Researcher: The target is a toll/interleukin-1 receptor domain-containing protein from Hyphomicrobiales.

Target sequence: MTKVNAPTQIFLSHAAVDKPLVEAFEMLLARSMGLTAASIFCSSLEGQGVRKGVNFVDAIRAKVVGAKAVVALITPAYLDSAFCMAELGAAWALKTQRLPIVVPPNTFKIMEATLLGITGVKIDNQDALSQAFEELAESIEGTAATAGVRARAMREFQRAWDTLKDNVPSSTRIEASVHSETIRERDAALEARDDAEEELSKAEAKIAALRKVKNAAEVAMIDEDFDESSWEERLDNALDEIRELFSELGGKEIVRLLILDHFGKFVRPDMHEHGDEAGRAIELDVYDDEGVKWNYGHADVIALVKLVDEVVEIFDENLEAGAAFKARKQKSDPRNIRFWEEHL

Starting minibinder sequence: SSDSDSDSDLDEELIRGLLEAFRVYLLRKVPPEERESPEVQNLIRILRRRFPELIRADSEDELEDLIDEYFPEDNEYYREMREIMIEMWNVLHG

Modelled complex:
């Protein structure tokens, strides 16, 4: 004698529109597992509603937490029901043992998208169903019905299934819609790629044309111009002057943070890793630790900002500077902190 | 969170499960090749962050205001997400 006064053991989750199939399957499940109908709770809340004043989340939780297992009839209607998906999600979150039953025209492939690694059983596979019920009964500390009882229950279910299988609601419109949308999206992506390739080609042609004009302008300027090293010499001098400010501001890391802040990204000095520099910056009144801000009224901070702005101006006014740095594989954007990290 | 609500721990687990079910349900409406697109991944990112607030909205009007705030773009995925969210909210609060 395996069970005499068992409480509710199984929550049978299903779409309300599948009621005829659910009734047949419930009978199969109860008989195969040696359970009474009282031990199986069918989820027909979709059709019955929740009592007024009762939170639906609490109602689902009460039913799922009390069950030892959830058996889900994964029909097309099941997957299209927000209610059914909410019930399945609750079972997933609460770690209740789950047995998904795949109902044609659904296939095992749908399981990969829906049930995240849970092995299911097709409803039309008699041997797999019988084995799954036996395993489920063991997992809830029960005993499956005898082989003879299970075989009779399965034959009765198969007769019902033969009548019901052609009336399971279809999801074929969803598949057709996805196929048509995929084709439209492929075609749009191909067009976008072609447009991008055209714009790239135009940009490359413009760059080549600009390089020819610039070279001609440079040749014309040789007779009058001082030399190309004029902007490079200004840049080197500005970087050297910034390096000379390191000791006046607290150190190299403080200068880096000031440059970040000048470009709109405040970063507080790290008292653990750069405590010496942070301490000097506070002592010098470069950093206001109490106010959590940099002192842009400090003479050496003003000097730094002017030099940083001069470097930006050099690159803005001399387009060949950026190109030269890119050709040398050097950081070339003085508005980016990576430029300063590399060149100081 | 268990800060100020006596059933917060269980609510968080259930809401996490509901979110996962919602995500799966929504993604079934998206072509498989687009599920990893930046648009869909951004939608999922916002959804993961905001779902608890959305599902706990006190009225359908509040829910719609929050959806408009967090999903302001007018594209097919956001419209589908809106429809499904309102449906699930009504099922849960109905």
């Amino acid at each position: 004698m395996t069970k005499v006064n068992a409480p509710t053991q199984i929550f049978l989750s299903h779409a309300a529109v599948d009621k005829p199939l659910v009734e047949a399957f419930e009978m199969l499940l109860a008989r195969s597992m040696g359970l009474t109908a009282a031990s199986i709770f069918c989820s027909s809340l979709e059709g019955q509603g929740v009592r007024k004043g009762v939170n639906f989340v609490d109602a689902i939780r009460a039913k799922v937490v009390g069950a030892k297992a959830v058996v889900a009839l994964i029909t097309p209607a099941y997957l299209d029901s927000a209610f059914c998906m909410a019930e399945l999600g609750a079972a997933w979150a609460l770690k209740t043992q789950r047995l998904p039953i795949v109902v044609p025209p659904n296939t095992f492939k749908i399981m990969e998208a829906t049930l995240l690694g849970i092995t299911g059983v097709k409803i039309d596979n008699q041997d797999a169903l019988s084995q799954a019920f036996e395993e489920l009964a063991e997992s809830i500390e029960g005993t499956a019905a005898t082989a003879g009882v299970r075989a009779r229950a399965m034959r009765e279910f198969q007769r019902a299934w033969d009548t019901l299988k052609d009336n399971v609601p279809s999801s074929t419109r969803i598949e057709a819609s996805v196929h048509s949308e995929t084709i439209r999206e492929r075609d749009a992506a191909l067009e976008a790629r072609d447009d991008a390739e055209e714009e790239l080609s135009k940009a490359e042609a413009k760059i080549a044309a600009l390089r020819k004009v610039k070279n001609a302008a440079e040749v014309a300027m040789i007779d009058e111009d001082f030399d190309e090293s004029s902007w490079e010499e200004r840049l080197d001098n500005a970087l050297d002057e910034i390096r000379e400010l390191f000791s006046e501001l607290g150190g190299k890391e403080i200068v880096r943070l000031l440059i970040l802040d000048h470009f709109g990204k405040f970063v507080r000095p790290d008292m653990h890793e750069h405590g010496d520099e942070a301490g000097r910056a506070i002592e010098l009144d470069v950093y206001d630790d109490e106010g959590v801000k940099w002192n842009y009224g400090h003479a050496d901070v003003i000097a730094l900002v002017k030099l940083v702005d001069e470097v930006v101006e050099i690159f803005d006014e001399n387009l060949e500077a950026g190109a030269a740095f890119k050709a040398r594989k050097q950081k070339s954007d003085p508005r980016n902190i990576r430029f300063w990290e590399e060149h100081l | 969170s268990s800060d100020s609500d006596s059933d917060s721990d269980l609510d968080e687990e259930l809401i996490r499960g509901l979110l996962e079910a919602f995500r799966v349900y929504l993604l079934r409406k998206v072509p498989p090749e687009e599920r990893e697109s930046p648009e869909v991944q951004n939608l999922i990112r916002i959804l993961r962050r905001r779902f608890p607030e959305l599902i706990r909205a006190d009225s359908e009007d509040e829910l719609e205001d929050l959806i408009d705030e967090y999903f302001p773009e007018d594209n097919e995925y956001y419209r589908e997400m809106r429809e499904i969210m309102i449906e699930m909210w009504n099922v849960l609060h109905g």

Every structure and effect on binding discussed here comes from computation rather than experiment.

Is binding to the target enhanced by the binder's L14→D/E33→L/E34→H variant?

Modeller: No, it is predicted to be diminished, so the starting design remains the parent, the best design so far. Binder L14, in helix 2, rests against target V57 and A90, while loop residues E33 and E34 make no lasting contact. The variant cannot be placed reliably on the target. A charge on that hydrophobic patch is a likely cause, though the three substitutions are not separated.

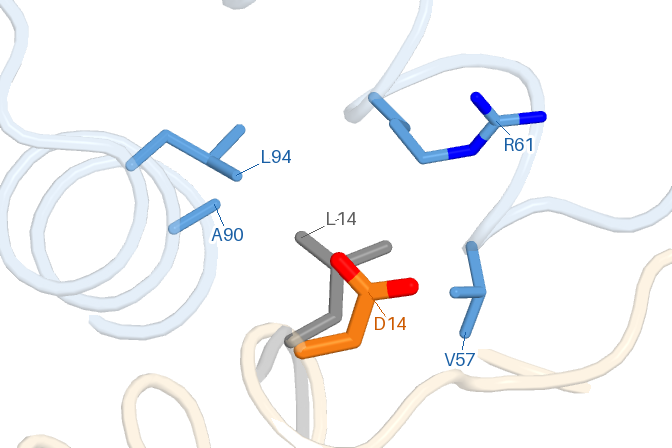
L14→D overlaid on the parent's pose, with the old side chain gray, the new one orange, and target V57, R61, A90 and L94 blue. Only one of the repeated predictions is pictured each time, with dashes for its possible hydrogen bonds; the description keeps to bonds found in a majority of the models.

Researcher: Might the E33→D variant be expected to bind the target more poorly?

Modeller: No; predicted binding is similar, and the parent stays. Neither acidic side chain engages the target steadily from this loop, which probably explains the tolerance. The binder shifts and its V24 reaches target L115, without evident benefit.

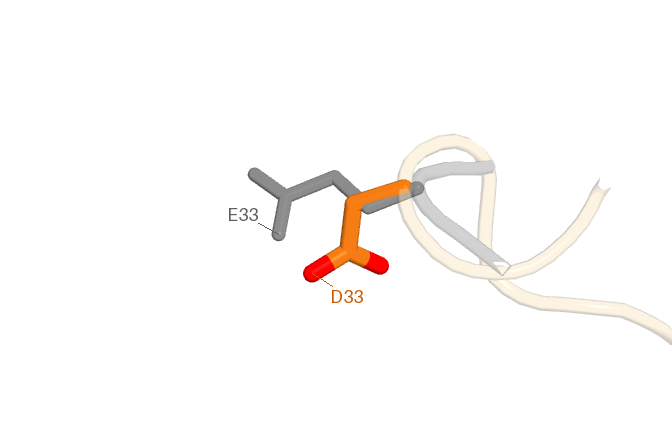
E33→D with the parent overlaid on the new pose and no target residue close enough to draw.

Researcher: Does V24→F weaken binding?

Modeller: No, modelled binding looks unaffected, and valine is retained. In helix 2, binder V24 touches target M85 and T114. With phenylalanine the pose adjusts, keeping M85 and exchanging T114 for A113 and L115. There seems to be room for a ring, but no reward for it.

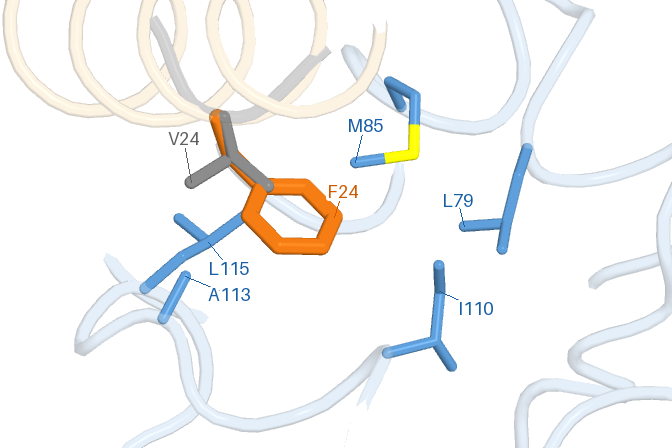
V24→F near target M85, A113 and L115, with the parent overlaid on the new pose.

Researcher: Describe how the A21→K variant binds the target compared with the parent.

Modeller: It is predicted to bind far more weakly and is dropped. Binder A21, in helix 2, sets its methyl group against target M85, and with lysine no dependable pose emerges. This single substitution suggests a snug, nonpolar site that cannot accommodate a long, charged side chain.

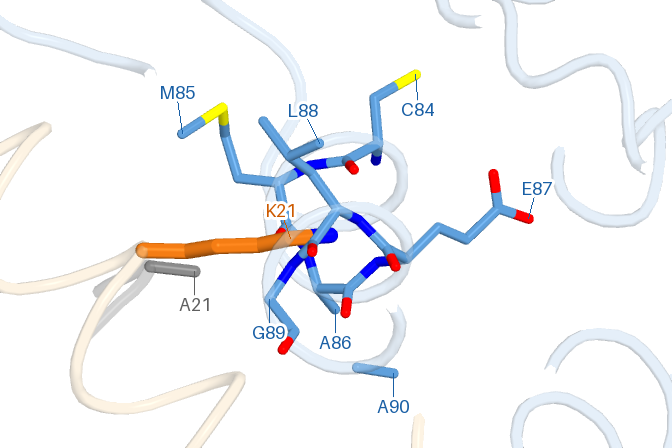
A21→K overlaid on the parent's pose, near target M85, A86, L88 and G89.

Researcher: Is binding enhanced by the L14→N/R28→K/E76→K variant?

Modeller: No, it is predicted to be greatly diminished, so the parent stands. Binder R28, in helix 2, lies against target L79, hydrogen-bonds to its backbone and forms a salt bridge with D80. Lysine keeps the charge but lacks arginine's broad hydrogen-bonding group. Asparagine makes binder position 14 polar where leucine meets target V57 and A90, while binder E76, in a loop, has no stable contact. The variant's placement is uncertain, and either helix 2 change could be responsible.

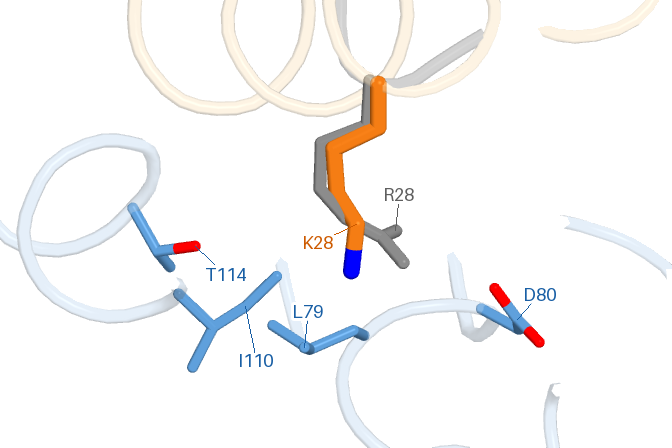
R28→K overlaid on the parent's pose, near target L79, D80, I110 and T114.

Researcher: Might K29→V/V91→F/L92→V be expected to bind more poorly?

Modeller: Yes, much poorer binding is expected, and none of these is kept. Binder K29 forms a salt bridge with target D80, which valine cannot do. In helix 5, binder V91 meets target F56 and F83, and binder L92 also meets F56. Enlarging one side chain while shortening its neighbor may spoil the fit against those rings, but no trustworthy pose shows which change matters.

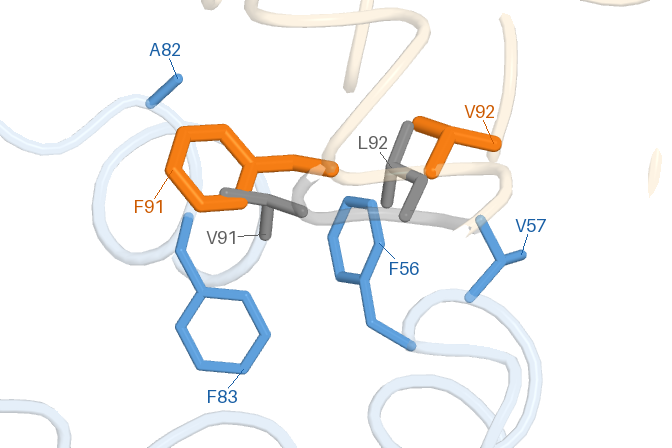
V91→F and L92→V with target F56, V57, A82 and F83.

Researcher: Does R28→V weaken binding?

Modeller: Yes, it is predicted to, so the parent is unchanged. The variant finds no convincing position on the target. Valine cannot reproduce arginine's hydrogen bond to the target L79 backbone or its salt bridge with D80, and is probably too short to compensate through packing.

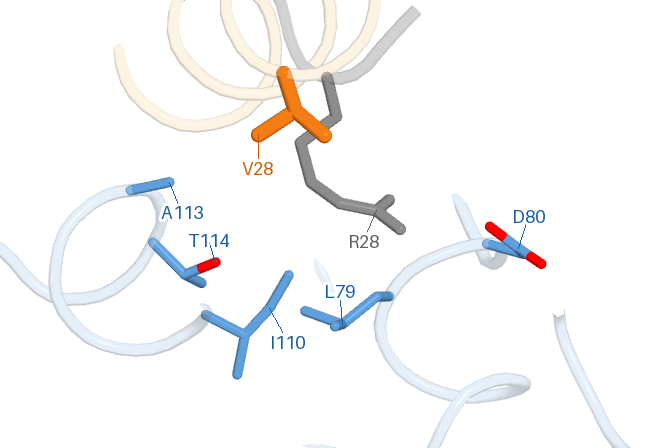
R28→V overlaid on the parent's pose, near target L79, D80 and I110.

Researcher: Describe how L18→F/R28→Y/R45→H binds compared with the parent.

Modeller: It is predicted to bind more tightly and becomes the parent. Binder F18, in helix 2, contacts target A86 as leucine does. Binder Y28 gives up arginine's polar bonds but lies against both L79 and I110 of the target. Binder position 45, in helix 3, has no steady contact either way. The pose shifts, bringing binder V24 to target L115. Aromatic packing may outweigh the lost salt bridge, though no single substitution can take the credit.

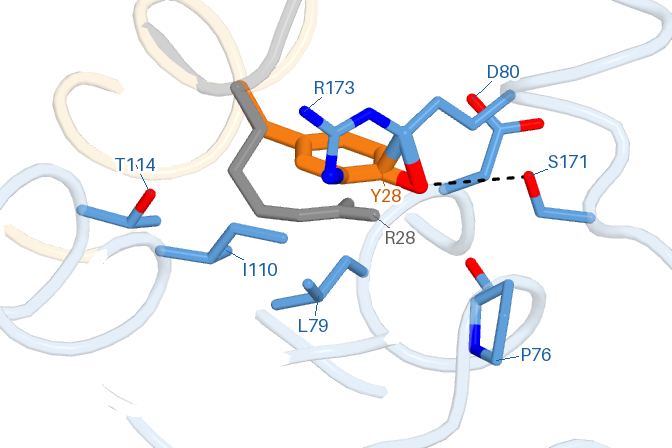
R28→Y near target L79, D80 and I110, with the previous parent overlaid on the new pose.

Researcher: Is binding enhanced by the Y77→W variant?

Modeller: Yes, predicted binding is enhanced, and W77 is carried forward. In helix 5, binder Y77 only grazes target R184, and tryptophan has no persistent partner in this model. Binder E20 and V24 also lose their contacts with target W92 and L115, respectively. The contacts do not explain this gain.

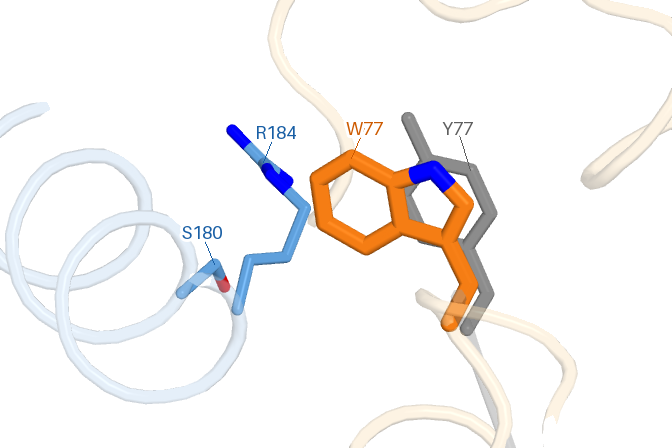
Y77→W with target S180 and R184.

Researcher: Might Q41→H/N42→W/W77→S be expected to bind more poorly?

Modeller: Yes, far poorer binding is expected, and the parent stays. In helix 3, binder N42 touches target I302, while binder Q41 and W77 have no consistent contact. The variant has no reliable pose. Tryptophan might crowd position 42, or serine might remove support within the binder at 77, but neither effect is isolated.

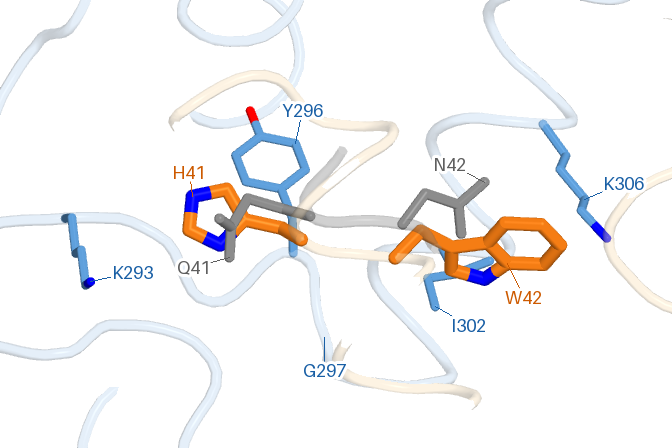
N42→W and Q41→H overlaid on the parent's pose, near target Y296, G297, I302 and K306.

Researcher: Does F18→D/E20→K/P38→A weaken binding?

Modeller: Yes, severely in the prediction, so it is set aside. In the current parent, binder F18 covers target V57, A86, G89 and A90. Binder E20 only brushes target T114, and binder P38, in helix 3, makes no lasting contact. No clear bound arrangement emerges. Replacing a ring with a carboxylate against that nonpolar surface is the likeliest problem, although the other changes may contribute.

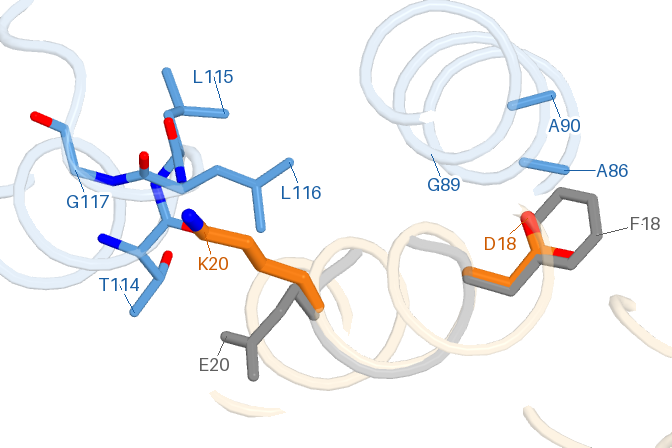
F18→D and E20→K overlaid on the parent's pose, near target A86, G89, A90, T114 and L115.

Researcher: Describe how the Y28→H variant binds compared with the parent.

Modeller: It is computed to bind more tightly and takes over as parent. Binder Y28 here leans on target L79, whereas histidine contacts L79 and I110 and hydrogen-bonds to D80. The smaller ring seems to combine tyrosine's packing with a polar link to the aspartate that arginine engages in the starting design.

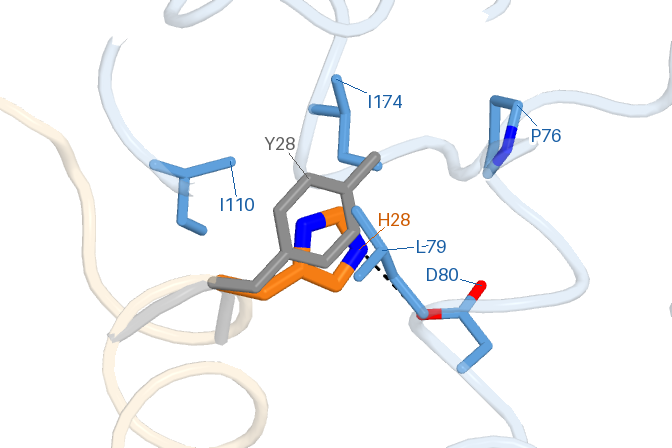
Y28→H near target L79, D80 and I110, with the previous parent overlaid on the new pose.

Researcher: Is binding enhanced by Y25→Q/E76→P/L92→I?

Modeller: No, it is predicted to be diminished, and the parent is kept. Binder Y25, in helix 2, spreads across target L79, D80, S81, A82 and M85 and hydrogen-bonds to the D80 backbone. Glutamine keeps only the M85 packing and bonds to the L79 backbone instead. Binder I92 still meets target F56, and binder position 76 remains unengaged. As the pose moves, binder V24 gains target L115, but binder F18 and M88 lose target V57 and M85, respectively. Losing tyrosine's broad face may hurt, though it is not the only change.

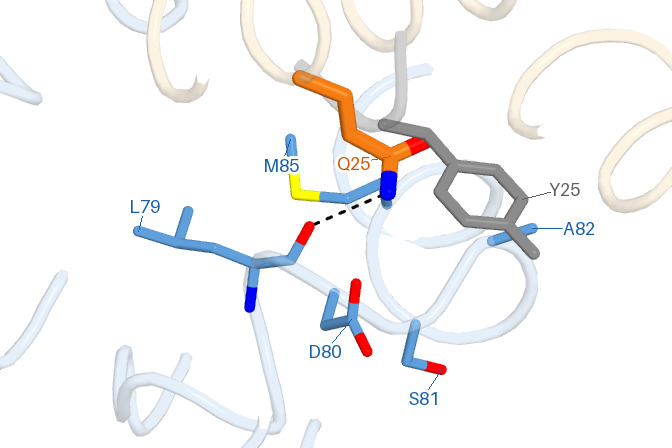
Y25→Q with target L79, D80, S81, A82 and M85.

Researcher: Might D11→E/H28→F/P31→E be expected to bind more poorly?

Modeller: Yes, much poorer binding is expected, so it is not adopted. Binder loop residues D11 and P31 only skim target R61 and R173, respectively. Phenylalanine cannot make histidine's hydrogen bond to target D80, but the similar tyrosine is tolerated without that bond, so its loss may not be the whole story. Removing proline could also loosen the loop. The variant's pose is too uncertain to distinguish these possibilities.

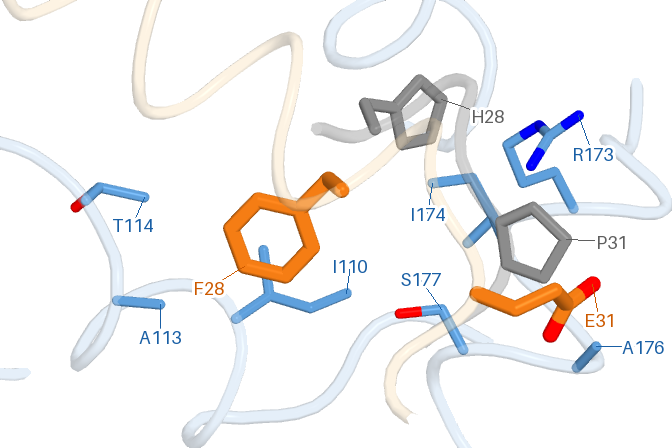
H28→F and P31→E with target I110, T114, R173 and I174.

Researcher: Does E76→P weaken binding?

Modeller: Yes, it does in the model, and the parent stands. Neither side chain holds a target contact from this binder loop, so contacts offer no explanation. Proline restricts the backbone, which may underlie the accompanying shift in pose. This also cautions against blaming Y25→Q alone for the earlier loss.

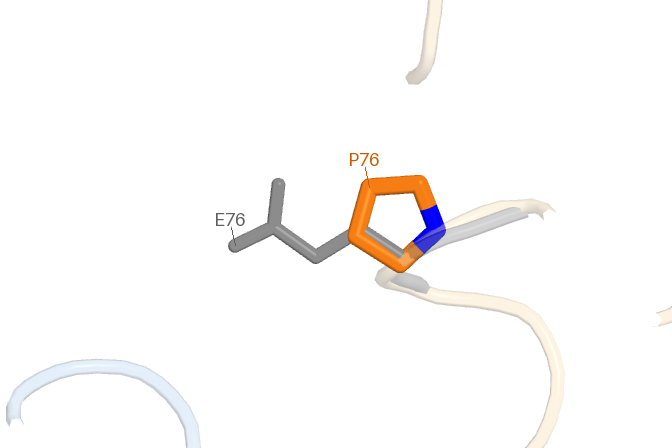
E76→P with the parent overlaid on the new pose and no target residue near enough to show.

Researcher: Describe how E76→P/E83→R/L92→I binds compared with the parent.

Modeller: It is predicted to bind more tightly, and all three substitutions are kept. Binder I92 retains leucine's contact with target F56 and adds A86. In the shifted pose, binder M88 and V91 also reach target A86, while binder L14 loses target L94. Binder positions 76 and 83, the latter in helix 5, have no steady contact before or after. Closer seating of helix 5 is a plausible reason, but it seems to depend on the combination: E76→P is unfavorable alone, and E76→P/L92→I also appears in a losing variant.

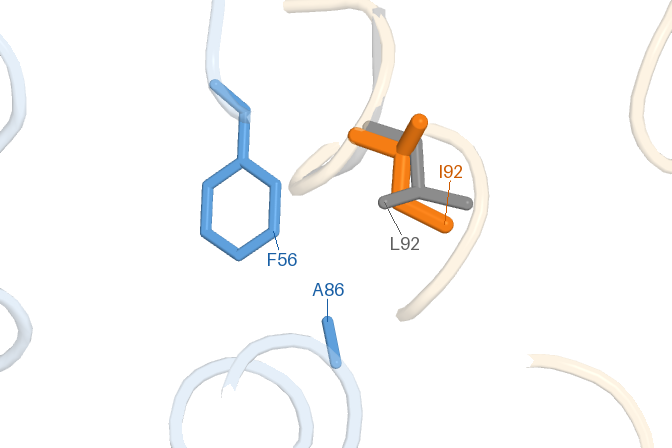
L92→I near target F56 and A86, with the previous parent overlaid on the new pose.

Researcher: Which design is best overall?

Modeller: That one, with predicted binding far stronger than the starting design's. It carries L18→F/R28→H/R45→H/E76→P/Y77→W/E83→R/L92→I, and its interface is modelled with confidence.

Final sequence: SSDSDSDSDLDEELIRGFLEAFRVYLLHKVPPEERESPEVQNLIHILRRRFPELIRADSEDELEDLIDEYFPEDNPWYREMRRIMIEMWNVIHG

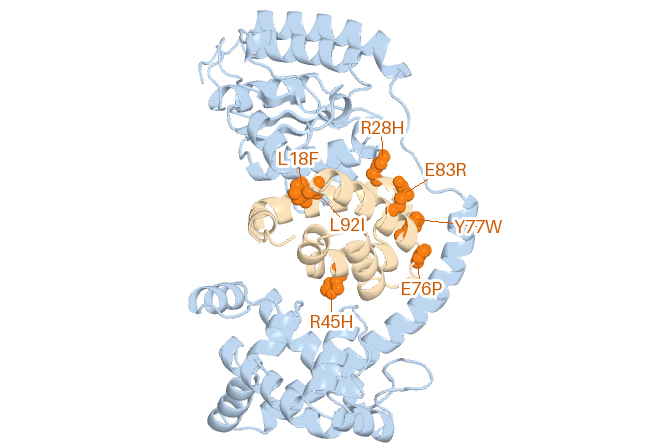
The whole final complex, with the target pale blue, the binder pale orange and side chains that differ from the start as orange spheres.

Researcher: What does this target want from a binder?

Modeller: The predictions favor a hydrophobic face built from binder helices 2 and 5. On helix 2, that means leucine at 14 against target V57 and A90, a large nonpolar residue such as phenylalanine at 18 over target F56, V57, A86, G89 and A90, and a small alanine at 21 against target M85. Binder position 24 accepts valine or phenylalanine. On helix 5, binder M88, V91 and I92 together cover target F56, A82, F83, M85 and A86. Tryptophan is favored at binder position 77, and in the final model it reaches target I174 and H179.

Polar bonds border that face. In the final model, binder Y25 combines broad packing with a hydrogen bond to the target A82 backbone, and binder E20 hydrogen-bonds to target T114. Target D80 takes a salt bridge from binder K29 and a hydrogen bond from binder H28, whose ring also rests on target L79.

The predictions most directly disfavor lysine at binder position 21, valine at 28 and proline introduced alone at 76. Less certainly, because the substitutions come in groups, they argue against polar or charged residues at 14 and 18, and against giving up the ring at 25 or the positive charge at 29.